# Shaping a nanobody against a bacterial adenylate cyclase

The target is a bacterial adenylate cyclase, possibly a single domain of it, and the binder is a nanobody. All structures and binding outcomes here are computed, not measured.

Target sequence: MKFLVVDDEKDVEMLFRQKFRKEIRSGAVELEFAFSGQEALDILENTQPPEVMYIFSDINMPGMTGLQLLEKVKEKFPEIQVSMISAYGDTENHDKAMSSGAKEFFIKPIDFNTLRNEVEQMLKEQT

Starting nanobody: QVQLQESGGGLVQAGGSLRLSCAASGSVSRFYSMGWYRQAPGKLRELVAAIYNNDDLLYADSVKGRFTISRDNAKNTVYLQMNSLKAEDTAVYYCNAKLYTATGKYDYWGQGTQVTVSS

Predicted complex (target, then binder):
């Protein structure tokens, strides 16, 4: 299963790859990373249909925000699930994300034990 | 405002140890993360280690197993224990604190402390 993580911070890529090292090594998870909303769209448009099944995107990014990315993905690639990541107490963006069709809303720092359990559940449901 | 005060740098022989400290002062008591970056001459600044406010840890592969990051919440201070030092660890080490809010991402940096590892 291919996941796309979208965040303008390079440390976030290193953190995700470290936390999912076992799943990546086993081939259960393929992690792709984009450092901007536009880079994420370019990756999605690289194949028809896109191989990405799930997007984890930060909201607060320069240029295209995660909410703008969510809207574009739901319009062009409605089969892809999108979850948003933001700061504690971001109620306004939570409501906007969920009303725009986000699957879930996560708070940084991400609880990777919870996230891994959800990835495992998605892997079972995709079969 | 937030001020980061680094200490503990210096000259050490290869195989030796140093402990860096970074004390945060100011009105912010809850950073998203604190950590250490380093920059050698002619190289880009790179992450060395970070500790997040949920106690998650992140280490660069080049220092894993040799360096340990820790925090004293009561003193709002982060430490980097550097063991088995190598010449390639020679760099200016910068303390970093990150504040992540609904309205923005903010970075705070120390002035840097020199670590020099001699053969």

On the target, the site spans a helical face (Asp11, Met14, Leu15, Gln18, Lys19), an acidic cluster (Asp7, Asp8, Glu9, Asp58) and loops carrying Asn60, Ala87 to Asp90, and Lys108 to Ile110. The nanobody meets the helix with its framework and CDR2, the Pro109 loop with CDR1 and CDR2, and the acidic cluster with CDR3.

Each candidate is made from the working design, the best so far, and its changes carry forward only if it does better.

## 1. Y32H/N53L/N54G

Would Y32H/N53L/N54G be expected to mature affinity? No, predicted affinity erodes sharply. The binder's Tyr32, Asn53 and Asn54 all rest on target Pro109, with Tyr32 also against Lys108. The candidate has no reliable bound arrangement, so the loss cannot be traced to one change.

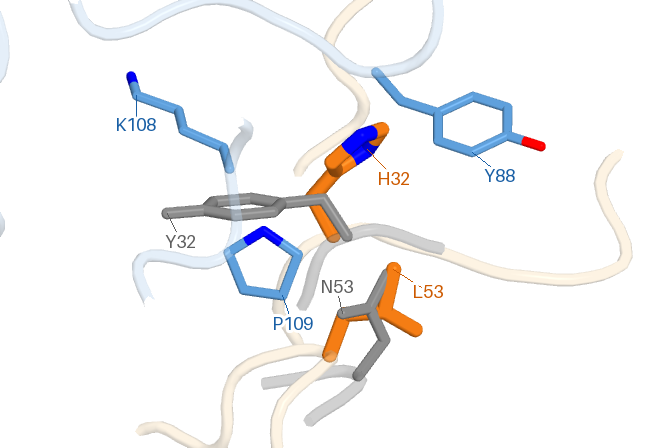
Y32H/N53L, with old side chains in gray, new ones in orange, and target Tyr88, Lys108 and Pro109 in blue. Here and below, any dashes link polar atoms that lie close in one sampled model; the text follows the consensus of the predictions, so the two can differ.

## 2. A102K

How does A102K affect the computed favourability of binding? It is essentially unaffected. In CDR3, alanine lies against target Asp90, whereas lysine lies against Tyr88 and forms no salt bridge. The hydrogen bond to target Asp11 passes from binder Tyr37 to Tyr52, suggesting a roughly even trade.

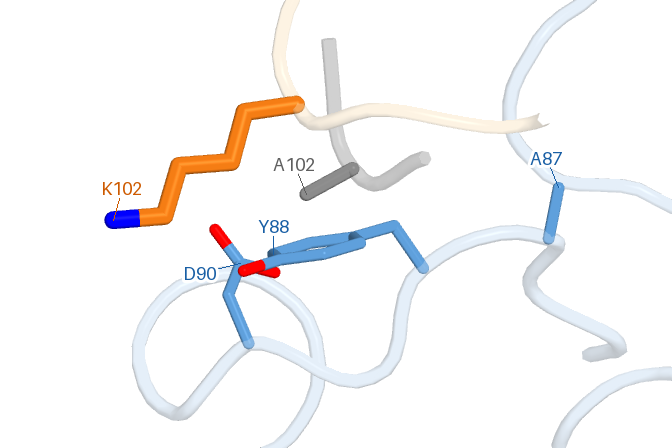
A102K near target Ala87, Tyr88 and Asp90.

## 3. Y32L

Does Y32L improve or worsen predicted binding? It improves it, and this candidate becomes the working design. Like tyrosine, the CDR1 leucine sits against target Lys108 and Pro109, and it may fit their nonpolar carbons better. Elsewhere, binder Tyr52 reaches target Pro109, binder Leu58 reaches Asp11, and binder Thr101 gains a backbone hydrogen bond to Asn60.

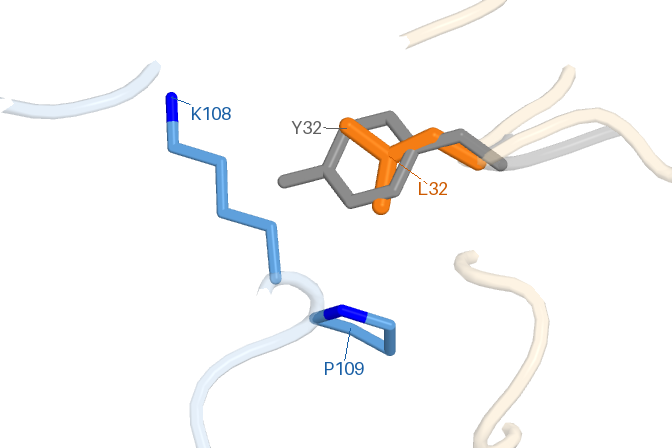
Y32L beside target Lys108 and Pro109.

## 4. M34T/Y100H/A102P

Does M34T/Y100H/A102P mature affinity in the model? No, predicted affinity stays flat. Neither residue at CDR1 position 34 keeps a target contact, and proline at 102 meets target Asp90 as alanine does.

In CDR3, Tyr100 hydrogen-bonds to target Asp58 and lies against Ser86, Ala87 and Lys108. Histidine instead bonds to Glu9 and Lys108, which may compensate, although binder Thr101 loses its bond to Asn60.

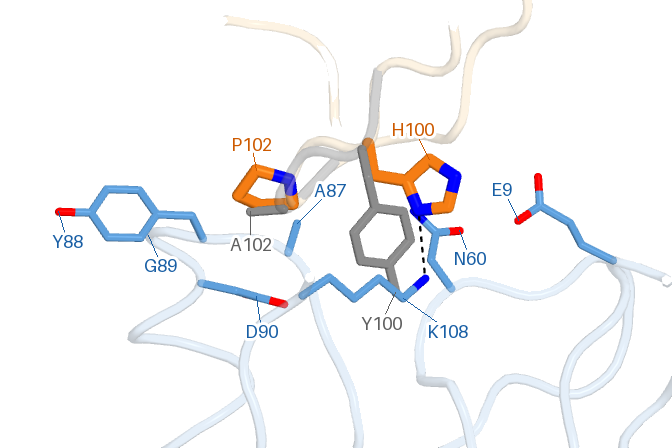
Y100H/A102P among target Glu9, Asn60, Ala87, Asp90 and Lys108.

## 5. L58W/Y59T/Y100W

What does L58W/Y59T/Y100W do to the modelled favourability of binding? It drops steeply. In CDR2, Leu58 nestles among target Asp11, Met14, Leu15 and Gln18, and Tyr59 grazes that helix, while binder Tyr100 bonds to target Asp58. No dependable complex emerges after the changes. The tryptophans may be too bulky, but neither is tested alone.

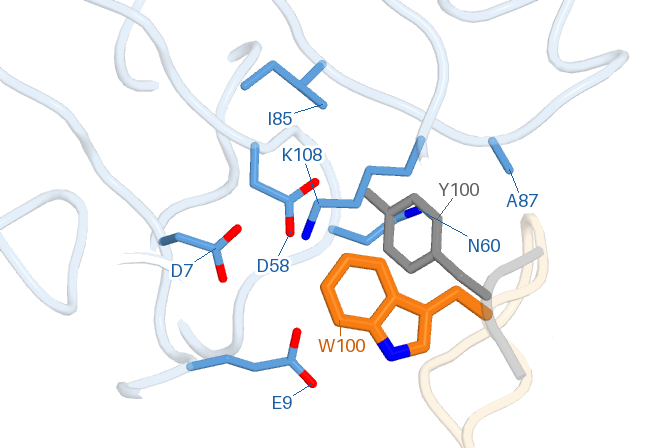
Y100W, laid onto the earlier design's pose, near target Asp58, Asn60, Ala87 and Lys108.

## 6. A102P

Is predicted binding better or worse with A102P? Neither; it looks neutral. Proline keeps alanine's contact with target Asp90 and adds Ala87. CDR3 seems to accept a rigid ring here without clear benefit, so the working design still carries only Y32L.

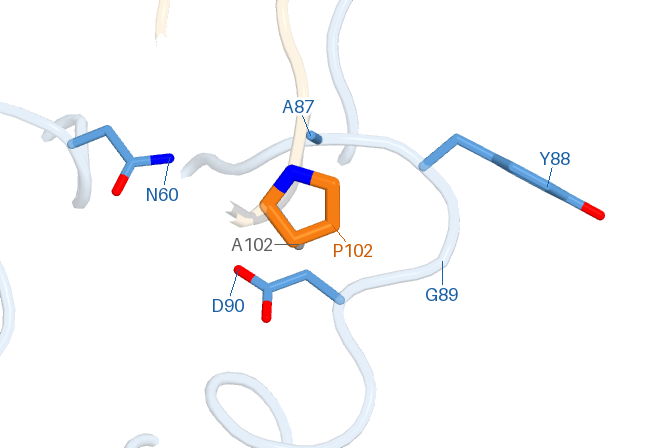
A102P beside target Asn60 and the loop from Ala87 to Asp90.

## 7. Y100H

Would Y100H count as affinity-maturing in the model? No, computed affinity holds level. Histidine gives up tyrosine's hydrogen bond to target Asp58 and its contacts with Ser86 and Ala87. It stays against Lys108 and hydrogen-bonds to it, plausibly balancing those losses.

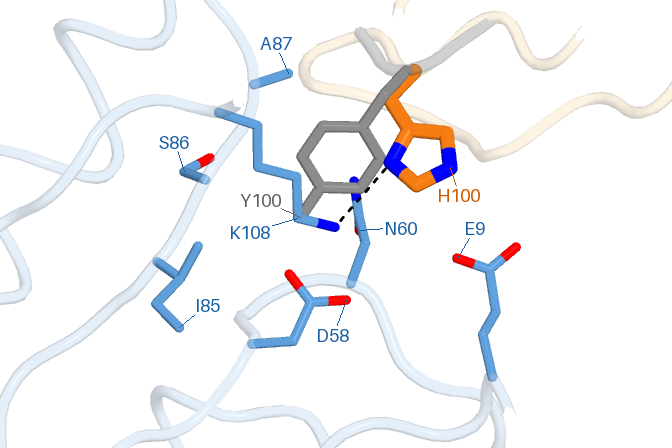
Y100H among target Glu9, Asp58, Ser86, Ala87 and Lys108.

## 8. L58T

How does the predicted favourability of binding respond to L58T? It falls a long way. Leucine covers target Asp11, Met14, Leu15 and Gln18, but with threonine the nanobody cannot be placed with confidence. A shorter, more polar side chain probably covers the hydrophobic Met14 and Leu15 poorly.

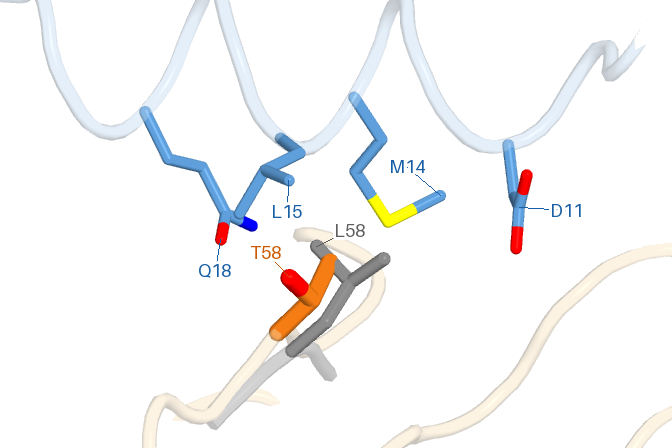
L58T facing target Asp11, Met14, Leu15 and Gln18.

## 9. V28T

Does V28T help or hurt modelled binding? Neither; it comes out about the same. Valine and threonine are similar in shape, and neither makes a lasting target contact from this CDR1 position, which likely explains the result.

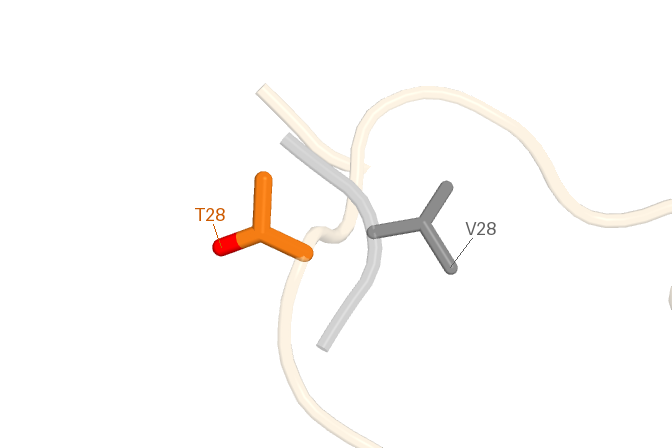
V28T, with no target residue close enough to draw.

## 10. G104P

Is G104P predicted to mature affinity? No, it erodes it badly. Both residues only brush target Asn60, but the surrounding CDR3 contacts change. Binder Tyr100 leaves target Ser86 and Ala87, and binder Thr101 loses its bond to Asn60, though binder Lys105 gains a salt bridge to Glu9. Glycine may permit a loop shape that proline cannot adopt.

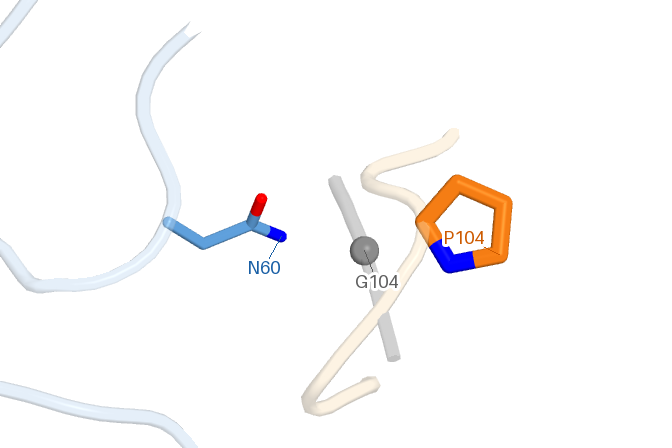
G104P near target Asn60.

## 11. Y100D

How does Y100D shift the computed favourability of binding? It hardly moves. Aspartate loses tyrosine's contacts with target Ser86 and Ala87, and replaces the hydrogen bond to Asp58 with a nearby like charge. It also forms a salt bridge with target Lys108, which may offset those costs.

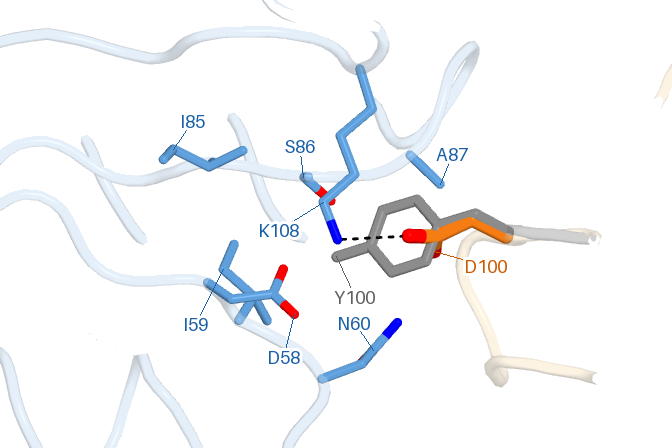
Y100D among target Asp58, Ser86, Ala87 and Lys108.

## 12. L32A

Does L32A strengthen or weaken predicted binding? It weakens it greatly. Leucine rests on target Lys108 and Pro109, while alanine holds no steady contact and appears too short. Binder Leu47 also leaves target Asp11, and binder Tyr100 loses its Asp58 hydrogen bond and Ser86 contact. New links from binder Tyr100 and Lys105 to target Glu9 do not rescue the candidate.

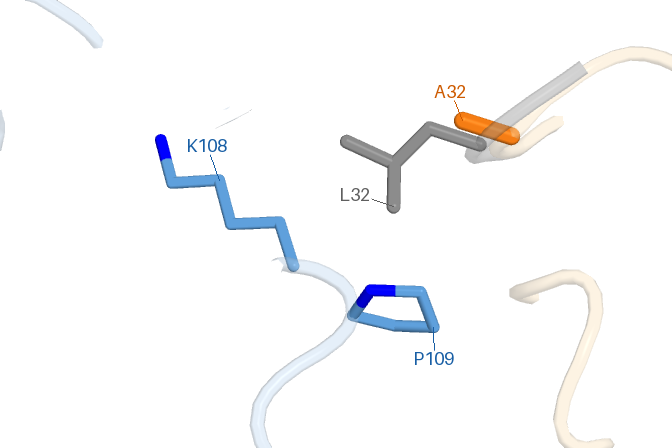
L32A beside target Lys108 and Pro109.

## 13. L58H/Y100F/A102F

Would L58H/Y100F/A102F be expected to raise affinity? No, predicted affinity falls heavily. The original residues contact the target's helix, Asp58 and Asp90 respectively, and the candidate finds no convincing placement. Losing binder Leu58 is a plausible cause, given L58T, but these changes are not separated.

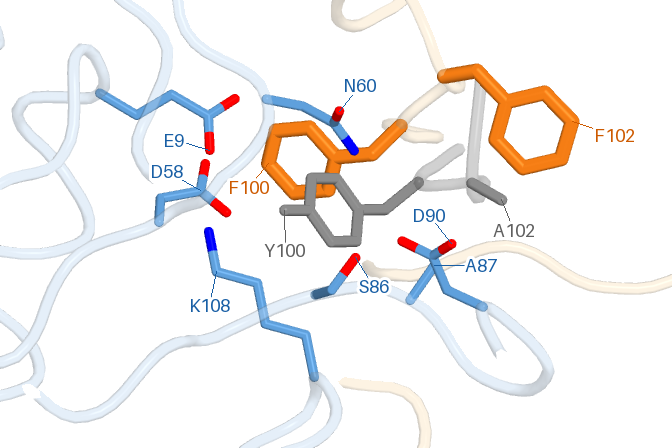
Y100F/A102F, laid onto the earlier design's pose, near target Asp58, Ala87, Asp90 and Lys108.

## 14. N53S/Y100H/A102P

How is the modelled favourability of binding affected by N53S/Y100H/A102P? It goes up, and all three changes join Y32L in the working design. In CDR2, serine only skims target Pro109, where asparagine sits closely, and binder Tyr52 loses its Pro109 contact. Binder His100 bonds to target Lys108 in place of Asp58, and binder Pro102 keeps the Asp90 contact.

Y100H and A102P each look neutral alone, so the gain may involve N53S or the combination. The contacts do not explain it.

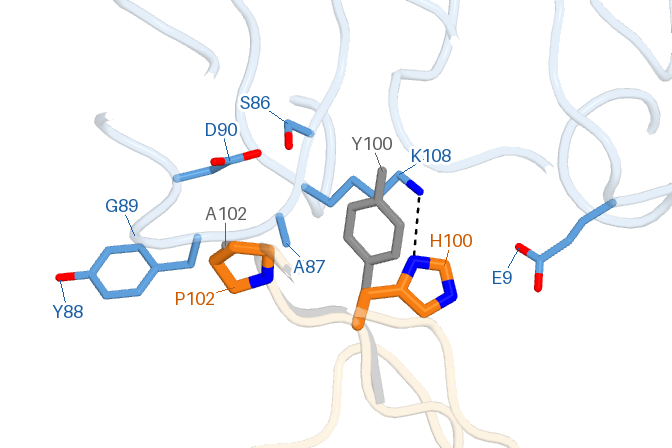
Y100H/A102P near target Glu9, Ala87, Asp90 and Lys108.

## 15. D56F/L58T/P102D

Does D56F/L58T/P102D improve or worsen computed binding? It worsens it considerably. In CDR2, phenylalanine still touches target Lys19 but loses aspartate's salt bridge. Threonine keeps target Met14 and hydrogen-bonds to Gln18, but gives up leucine's contacts with Asp11 and Leu15.

Binder Asp102 gains a backbone bond to target Asn60 while placing a negative charge against Asp90, where proline is uncharged. Any of the three could contribute.

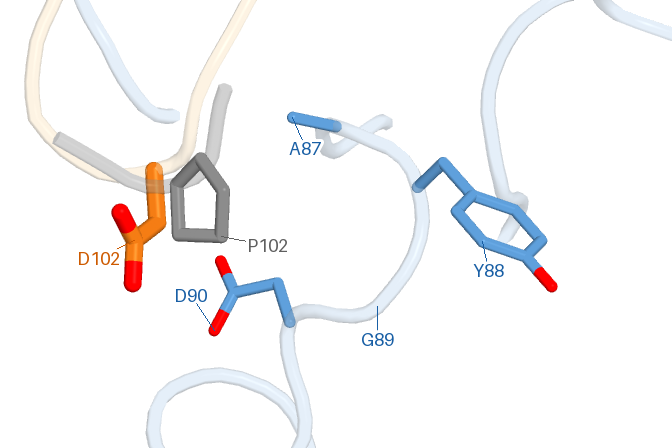
P102D beside target Ala87, Tyr88, Gly89 and Asp90.

## 16. Y52R

Is Y52R an affinity-maturing change in the model? No, predicted affinity erodes severely. Both CDR2 residues lie against target Leu15, and binder Tyr37 even gains packing against Asp11, so the contacts offer no clear reason. A charged side chain may suit this nonpolar spot less well than an aromatic ring.

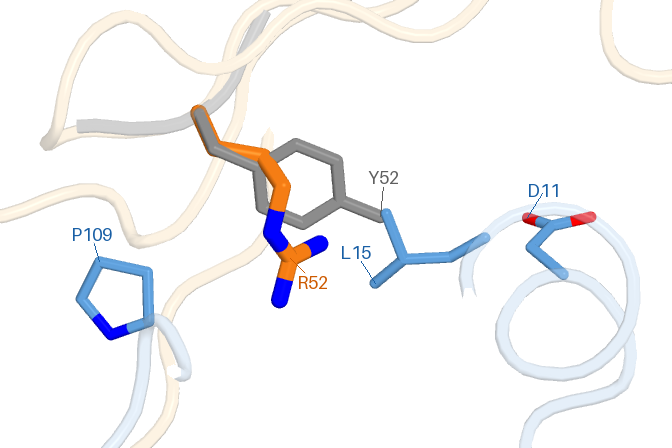
Y52R among target Asp11, Leu15 and Pro109.

## 17. T101Y/P102Y/T103W

What happens to the predicted favourability of binding with T101Y/P102Y/T103W? It goes down sharply. In CDR3, both threonines lightly touch target Asn60, and proline meets Asp90. The new tyrosines form backbone hydrogen bonds to Asn60, the Asp90 contact persists, and tryptophan remains peripheral. Binder Asp56 loses packing against target Lys19. These contacts hardly explain so large a loss, though three bulky side chains may strain the loop.

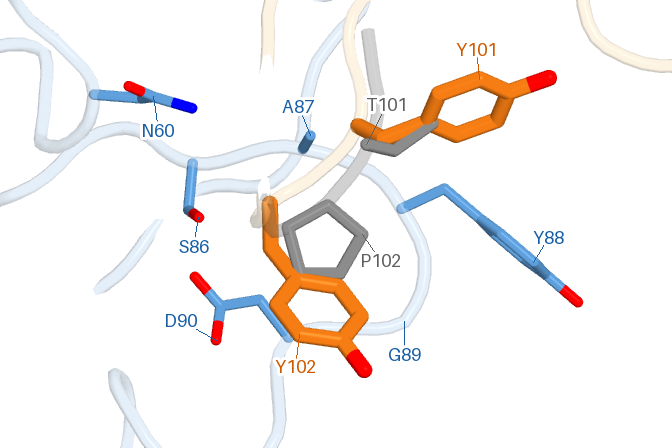
T101Y/P102Y near target Asn60 and the stretch from Ser86 to Asp90.

## What this target wants

The best design is candidate 14, carrying Y32L/N53S/Y100H/A102P, and it is predicted to bind far better than the starting nanobody.

Final sequence: QVQLQESGGGLVQAGGSLRLSCAASGSVSRFLSMGWYRQAPGKLRELVAAIYSNDDLLYADSVKGRFTISRDNAKNTVYLQMNSLKAEDTAVYYCNAKLHTPTGKYDYWGQGTQVTVSS

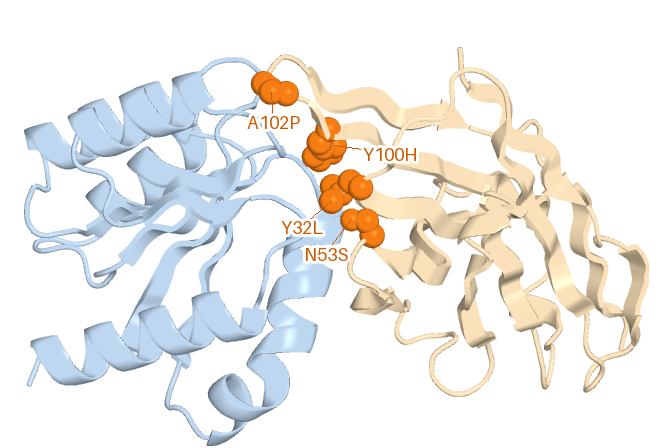
The final complex, with the target in pale blue, the binder in pale orange and side chains that differ from the start as orange spheres.

The predictions favour leucine at two binder positions: 32, against target Lys108 and Pro109, and 58, against the helix around Met14 and Leu15. They also prefer tyrosine to arginine at binder position 52, and glycine to proline at 104.

Polar contacts complete the modelled interface. Binder Lys105 pairs with target Asp7, Asp8 and Asp58, binder Asp56 with Lys19, and binder Tyr37 with Asp11, although none is tested alone. Binder position 100 accepts tyrosine, histidine or aspartate, each touching target Lys108, and 102 accepts alanine, lysine or proline. The binder's Ser53, His100 and Pro102 are favoured as a set.

The predictions argue against shrinking either leucine, putting arginine at 52, stiffening 104 with proline, or filling 101 to 103 with large aromatic side chains.